Client: The target is a GAF domain-containing protein from Comamonadaceae, with this sequence: MPIPRSLEGLTATVQTDGAAAAIRYLNDGVAHRFTGLYLLENGVMRNLLLYDKAGEIRPTYLAEVPLETSFCQFVLRDGVFTTSDSALDSRLDGHPYQGVMVSYHGVPWQTSNGEIGGTLCHFDLLPLDISDTEFALLQMAAQLLPAHLPAYPAA

The starting nanobody, numbered sequentially along its chain, is: QVQLVESGGGSVQAGGSLRLSCVASGDLSRIAAMGWFRQAPGKEREGVAALIPFFGKAYYADSVKGRFTVSLDNAKNTVYLQMNSLKPEDTALYYCAAKEKPTADGLDEGEVKYWGQGTQVTVSA

Predicted structure:
Amino acid sequence: MPIPRSLEGLTATVQTDGAAAAIRYLNDGVAHRFTGLYLLENGVMRNLLLYDKAGEIRPTYLAEVPLETSFCQFVLRDGVFTTSDSALDSRLDGHPYQGVMVSYHGVPWQTSNGEIGGTLCHFDLLPLDISDTEFALLQMAAQLLPAHLPAYPAA
Amino acid sequence: QVQLVESGGGSVQAGGSLRLSCVASGDLSRIAAMGWFRQAPGKEREGVAALIPFFGKAYYADSVKGRFTVSLDNAKNTVYLQMNSLKPEDTALYYCAAKEKPTADGLDEGEVKYWGQGTQVTVSA
Repeated sequence: MPIPRSLEGLTATVQTDGAAAAIRYLNDGVAHRFTGLYLLENGVMRNLLLYDKAGEIRPTYLAEVPLETSFCQFVLRDGVFTTSDSALDSRLDGHPYQGVMVSYHGVPWQTSNGEIGGTLCHFDLLPLDISDTEFALLQMAAQLLPAHLPAYPAA
Repeated sequence: QVQLVESGGGSVQAGGSLRLSCVASGDLSRIAAMGWFRQAPGKEREGVAALIPFFGKAYYADSVKGRFTVSLDNAKNTVYLQMNSLKPEDTALYYCAAKEKPTADGLDEGEVKYWGQGTQVTVSA
């Protein structure tokens, strides 16, 4: 019998197999090709964890994206940011990734000090919705995962 | 700053093949897209093929679809253009290009920030 998708299942996954397995667990519940966790440092979003359904390996220099050219800026500004089709989303008119990153559903995560640490998101090149249940799970993961991330320096 | 160095150009008879290489070096952390443009004598430069490496999304001009393939070797920071079934109208100076921002039209040169020096491809009848 499969384990129900819940905070309990997510927590068990993280504890047994680590944060990268949790990213995959989150991705398995959505159609989005990618699920990623990003750290904000000095105006740059640095990818700490990424799951890609296609399993492609990317050059390491692609792990960093300027905040001002990413959709993460809207997550950090507004608390969450979602678009099911960026090509049709007038809030993104003029943004260089409009029509390239087509679906994006992102939430912020916080450090242990309560400061904004970065973003956790699902995204794809195709227009996709996210269910309320899966978006809630993404928000709960953003609260759970920071304690289990690979080592990064304390501020 | 990013430096782009093309190689692999040359002369070939129609129906032949060539593979162009573009080695990228420098601060690659800001590069979002790479690709190939060409300029034939007396014509404006046009986009040929482009790749958004993060997504693996490739774009091709209609005139080269099915004949040319753009790809990336992540270990060597090298973008390739495999050109098959070459025609005399493919004769041009081929430039490697890089953008810090992708666009939905991957072949538009409006956001190109870095250009190589170009490599000549000549296809004889």

Consultant: Every structure and binding effect discussed here is a computational prediction, not a measurement.

Client: In terms of binding, is the L28→P/S29→V variant an improvement or a regression over the starting design?

Consultant: A large predicted regression. In the binder's CDR1 loop, L28 rests against target Y61, while S29 only grazes target Y61 and E64. The variant cannot be placed reliably, so its contacts are unknown. Proline may remove the leucine's packing and distort the loop, but the two mutations cannot be judged separately.

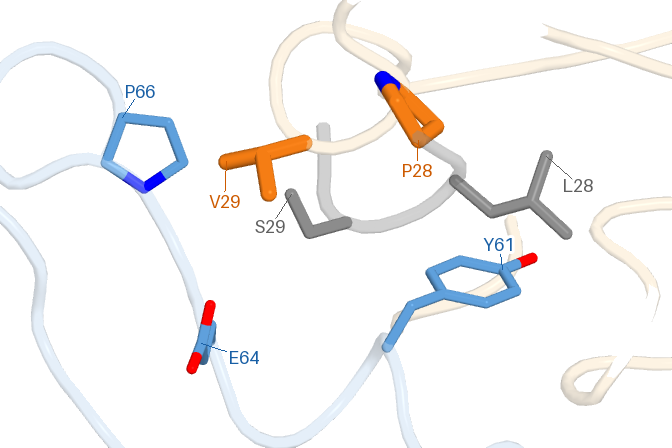
L28→P/S29→V is shown near target Y61, E64 and P66, with old side chains gray, new ones orange and target residues blue. Each close-up shows one of several predicted models, with close polar atoms joined by dashes; the text counts only contacts that most of the models share.

Client: Is F54→L likely to make the binder stickier toward the target?

Consultant: No, it is predicted to be far less sticky. F54, in CDR2, nestles among target F34, L50, R58, L62 and F123, and makes a backbone hydrogen bond to R58. With leucine, no dependable binding mode emerges. Hydrophobicity alone seems insufficient here: this pocket probably needs the larger, flat aromatic ring.

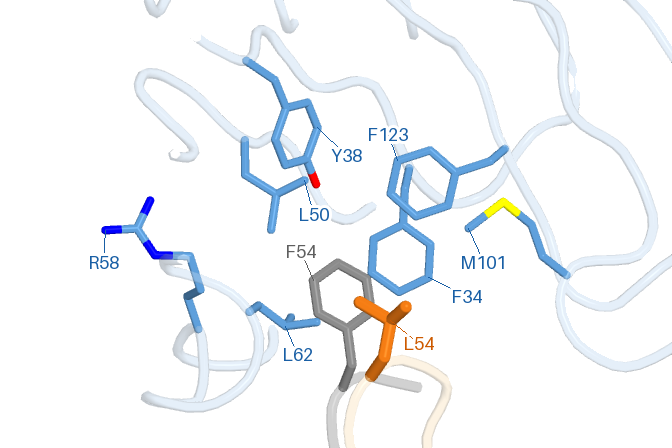
F54→L is shown among target residues including F34, L50, R58, L62 and F123.

Client: Is the F54→D/F55→Q variant predicted to be the better binder?

Consultant: No, it is predicted to be far worse. Besides F54, it gives up binder F55, which lies against target F34, V100, M101, F123 and L125 and makes a backbone hydrogen bond to target R33. The new arrangement is uncertain, but burying charged and polar groups on this oily surface would probably be costly.

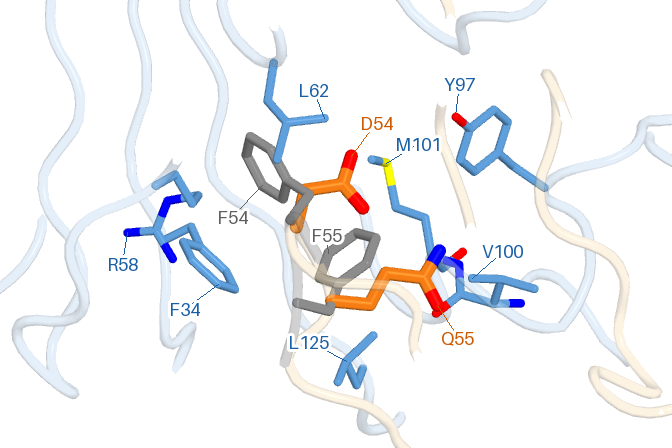
F54→D/F55→Q is overlaid on the earlier design's pose, near target F34, R58, L62, M101 and L125.

Client: Is R30→P/F55→L a favourable change for binding?

Consultant: No, the prediction is strongly unfavourable. Binder R30, in CDR1, only brushes target P66 and E68, whereas binder F55 covers a broad hydrophobic patch. The variant has no trustworthy placement. Losing the ring is a plausible cause, though proline could also disturb CDR1.

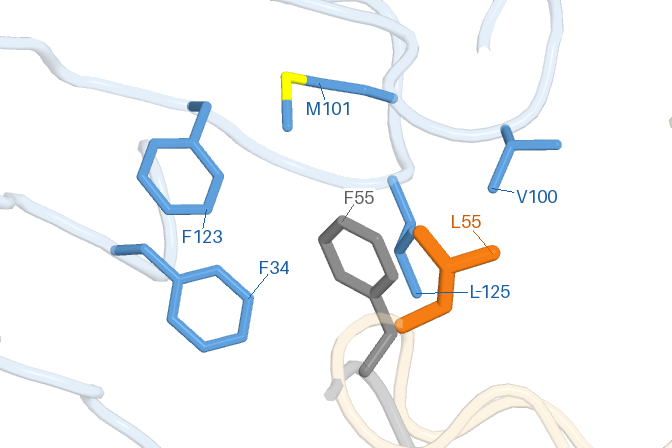
F55→L is overlaid on the earlier design's pose, beside target F34, V100, M101, F123 and L125.

Client: Following L28→V, how does the binder compare with the starting design?

Consultant: It is predicted to bind worse, so the starting design remains the current lead. Where valine would sit is unresolved. It is shorter than leucine and branches closer to the backbone, so it may not reach the ring of target Y61 as well.

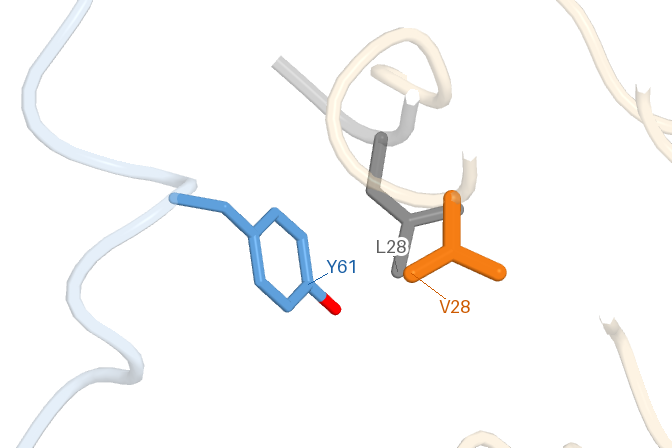
L28→V is shown beside target Y61.

Client: What is your verdict on S29→L/R30→G/L107→I: a help, a hindrance or neither?

Consultant: A large predicted help, and this variant becomes the current lead. Where serine made only glancing contact, binder L29 packs against target V44, E64, V65 and P66. Binder G30 just skims target P66, and position 107, in CDR3, has no stable contact before or after. Framework N74 also gains packing against target R58. Leucine covering more nonpolar surface is the likeliest explanation, although no mutation is isolated.

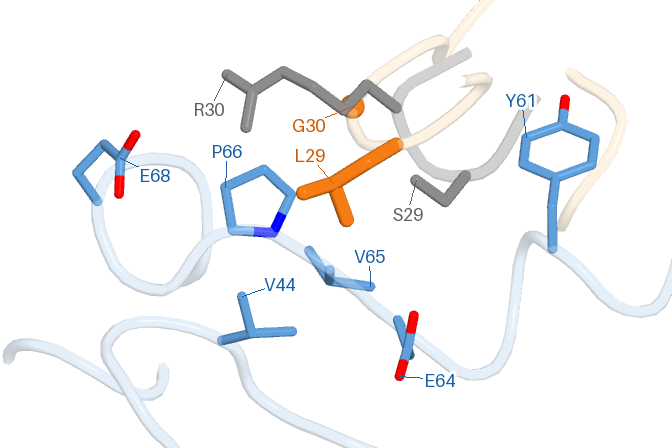
S29→L/R30→G is shown with target V44, Y61, E64, V65, P66 and E68.

Client: Is I31→F/F54→Q/K101→W an improvement or a regression over the current lead?

Consultant: A large computed regression. In the lead, CDR1's I31 makes a backbone hydrogen bond to target Y61, binder F54 fills its pocket, and CDR3's K101 leans on target P96. The variant yields no convincing complex. Losing the F54 ring again may be enough to explain this, though either bulky newcomer could add crowding.

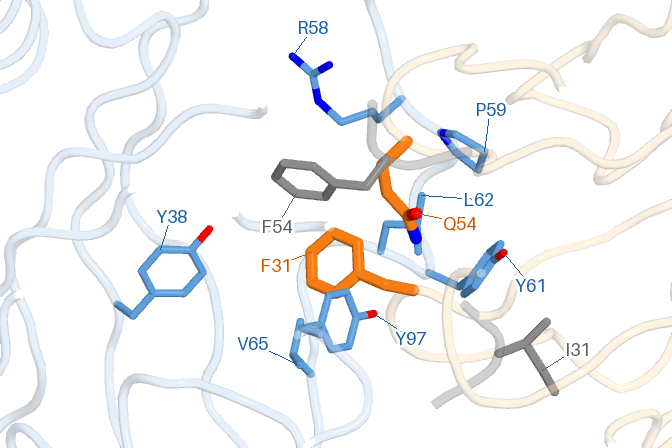
I31→F/F54→Q is overlaid on the earlier design's pose, near target residues including R58, P59, Y61 and L62.

Client: Is L29→S/G30→R likely to make the binder stickier?

Consultant: No, it is expected to be much less sticky. Binder S29 merely grazes target E64, although R30 forms a salt bridge with target E68. The binder also loses F54's packing against target F34, F55's hydrogen bond to target R33 and N74's packing against target R58. Because this reversal keeps I107, it suggests that the earlier gain comes from positions 29 and 30, and that the salt bridge is a poor substitute.

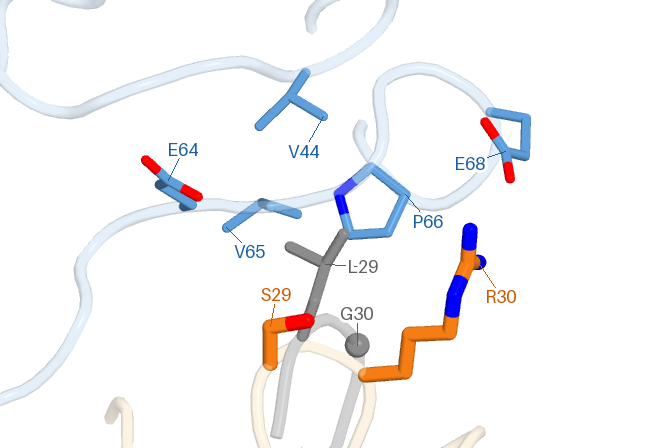
L29→S/G30→R is shown with target V44, E64, V65, P66 and E68.

Client: Is the T103→V variant predicted to be the better binder?

Consultant: No, it is predicted to be worse. Either residue at this CDR3 position only brushes target V100, and binder I31 even gains packing against target Y61. Valine swaps threonine's hydroxyl for a methyl group, but the contacts do not explain the decline.

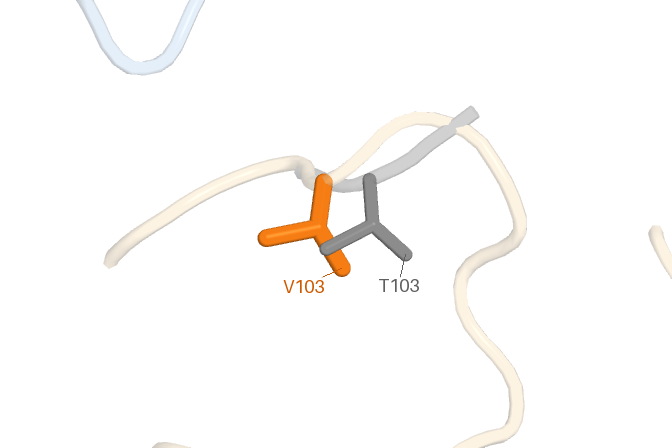
T103→V is shown with no target residue close enough to be drawn.

Client: Is L28→A/I31→F a favourable change?

Consultant: No, it is modelled as strongly unfavourable. Both original residues engage target Y61, L28 through packing and I31 through a backbone hydrogen bond. The variant's position on the target is uncertain. Alanine may be too short, as suspected for valine at 28, and phenylalanine may be too bulky at 31.

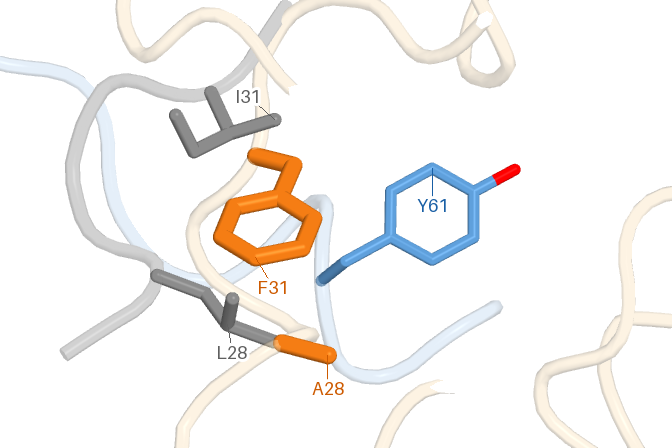
L28→A/I31→F is shown beside target Y61.

Client: Following I52→L, how does the binder compare with the current lead?

Consultant: It is predicted to bind better, and the mutation is carried forward. This CDR2 residue makes only faint contact with target V100 before and after, so the contacts offer no explanation. Leucine's different branching might suit the loop that presents binder F54 and F55.

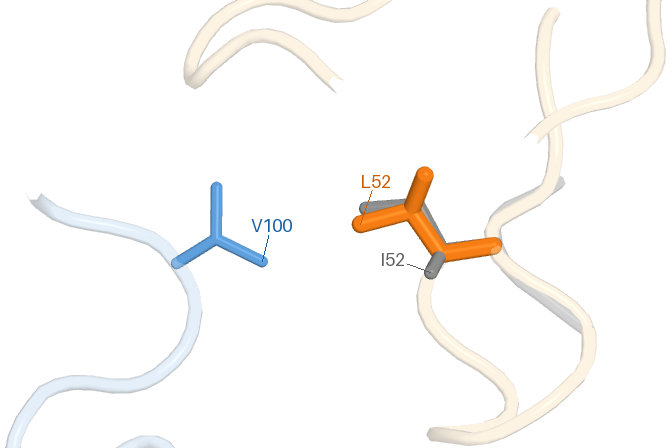
I52→L is shown near target V100.

Client: Is A58→T/K101→I/T103→V a help, a hindrance or neither?

Consultant: A predicted hindrance. Binder position 58, in CDR2, still has no lasting contact, I101 sits against target P96 as lysine does, and V103 remains at the fringe of target V100. Binder N74 loses packing against target I57. Since T103→V is unfavourable alone in the previous lead, it may contribute here too.

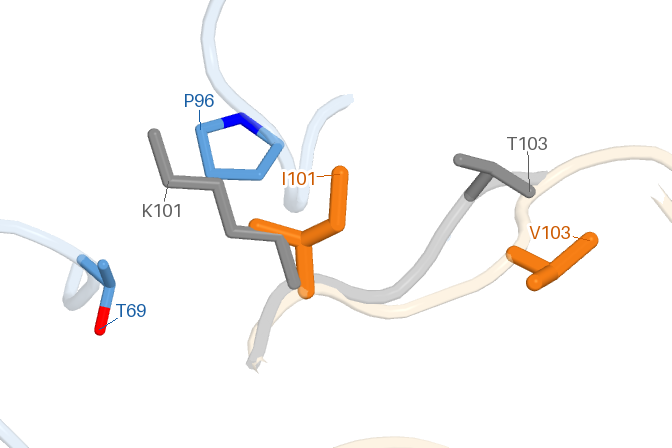
K101→I/T103→V is shown with target T69 and P96.

Client: Is T103→P an improvement or a regression?

Consultant: A predicted regression. Proline gives up threonine's light touch on target V100, while binder N77 gains packing against target Y61. Proline restricts the backbone and removes hydrogen-bond donors, which might unsettle CDR3 in this sequence, but the contacts give no clear cause.

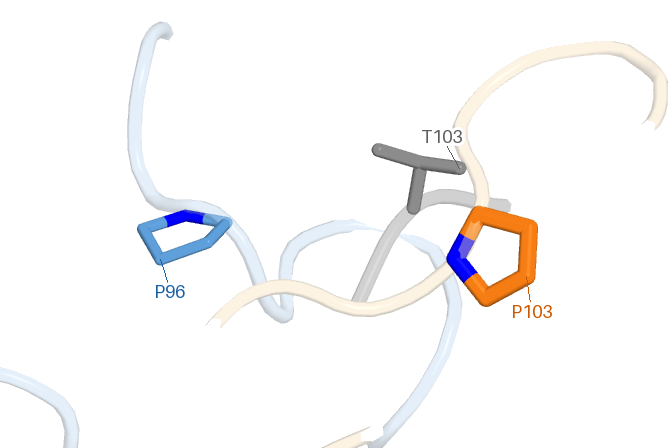
T103→P is shown near target P96.

Client: Is K101→I/A104→S likely to make the binder stickier?

Consultant: No, it is predicted to be far less sticky. Binder I101 keeps the contact with target P96, and S104, also in CDR3, loses alanine's marginal contact with target V100. So small a shift does not account for so large a drop. Both variants containing K101→I fare worse, but neither isolates it.

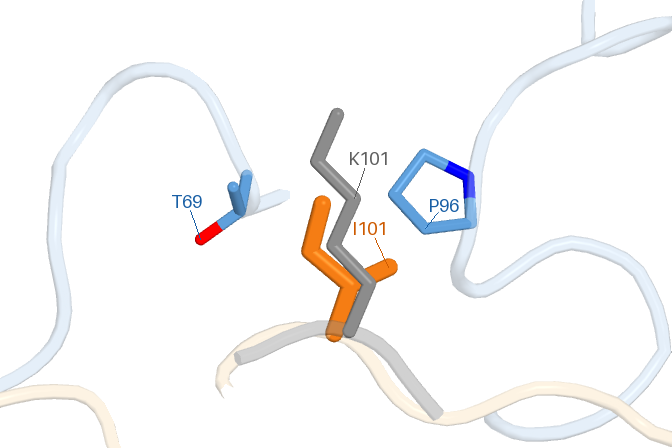
K101→I is shown with target T69 and P96.

Client: Is the K99→F/T103→P variant predicted to be the better binder?

Consultant: Yes, it is predicted to be better, and it becomes the current lead. Binder position 99, in CDR3, makes no persistent target contact as either residue, and P103 again loses touch with target V100. However, binder P53 in CDR2 now packs against target P59 and L62. Since T103→P alone is worse, K99→F appears to make the difference, at least alongside that proline, perhaps by changing how the binder's loops support each other.

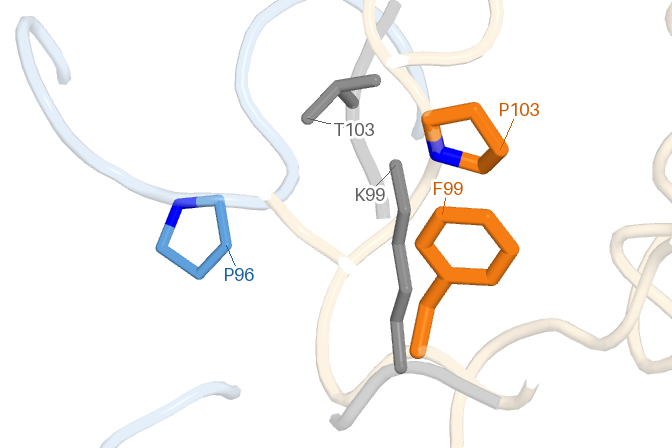
K99→F/T103→P is shown with target P96.

Client: Is L52→F/P53→D/K57→F a favourable change?

Consultant: No, it is computed to be strongly unfavourable. In the lead's CDR2, L52 grazes target V100, P53 rests on target P59 and L62, and K57 has no consistent contact. The variant cannot be positioned with confidence. Aspartate would bring charge to a nonpolar patch and remove proline's rigidity, while the new rings might crowd the loop; their effects cannot be separated.

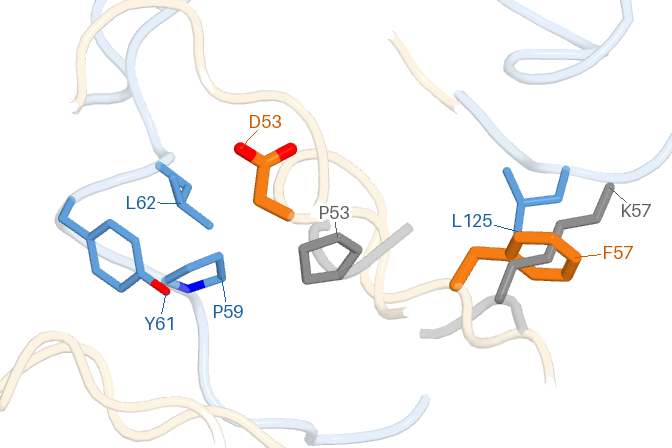
P53→D/K57→F is shown with target P59, Y61, L62 and L125.

Client: Which design is best overall?

Consultant: The one carrying S29→L/R30→G/I52→L/K99→F/T103→P/L107→I. It is predicted to bind far better than the start, with a confidently modelled interface. Its sequence is: QVQLVESGGGSVQAGGSLRLSCVASGDLLGIAAMGWFRQAPGKEREGVAALLPFFGKAYYADSVKGRFTVSLDNAKNTVYLQMNSLKPEDTALYYCAAFEKPPADGIDEGEVKYWGQGTQVTVSA

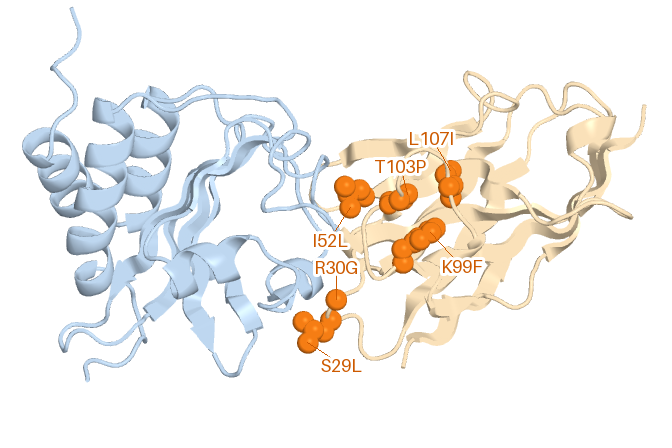
The whole final complex is shown with the target pale blue, the binder pale orange and side chains that differ from the start as orange spheres.

Client: What does this target want from a binder?

Consultant: The predictions favour a largely hydrophobic interface carried by CDR2 and CDR1. In CDR2, they favour aromatic rings at 54 and 55 against the target patch around F34 and F123, with the firmest evidence at 54, and a proline at 53 against target P59 and L62. In CDR1, they favour leucine at 28 against target Y61 and leucine at 29 against target V44 and E64 to P66, paired with glycine at 30.

Backbone hydrogen bonds link binder I31, F54 and F55 to target Y61, R58 and R33, respectively. Around this core, framework L72 and N74 meet the target stretch from I57 to P59, while CDR3's K101 and P102 rest on the target loop around P96. Residues with little direct contact matter too: the predictions prefer leucine at binder position 52, and phenylalanine at 99 together with proline at 103.

They disfavour variants that shorten either CDR1 leucine, replace the CDR2 rings with aliphatic or polar side chains, or put valine or proline at 103 on its own. Phenylalanine at 31, charge at 53 and replacing K101 also look risky, although these appear only in combination with other mutations.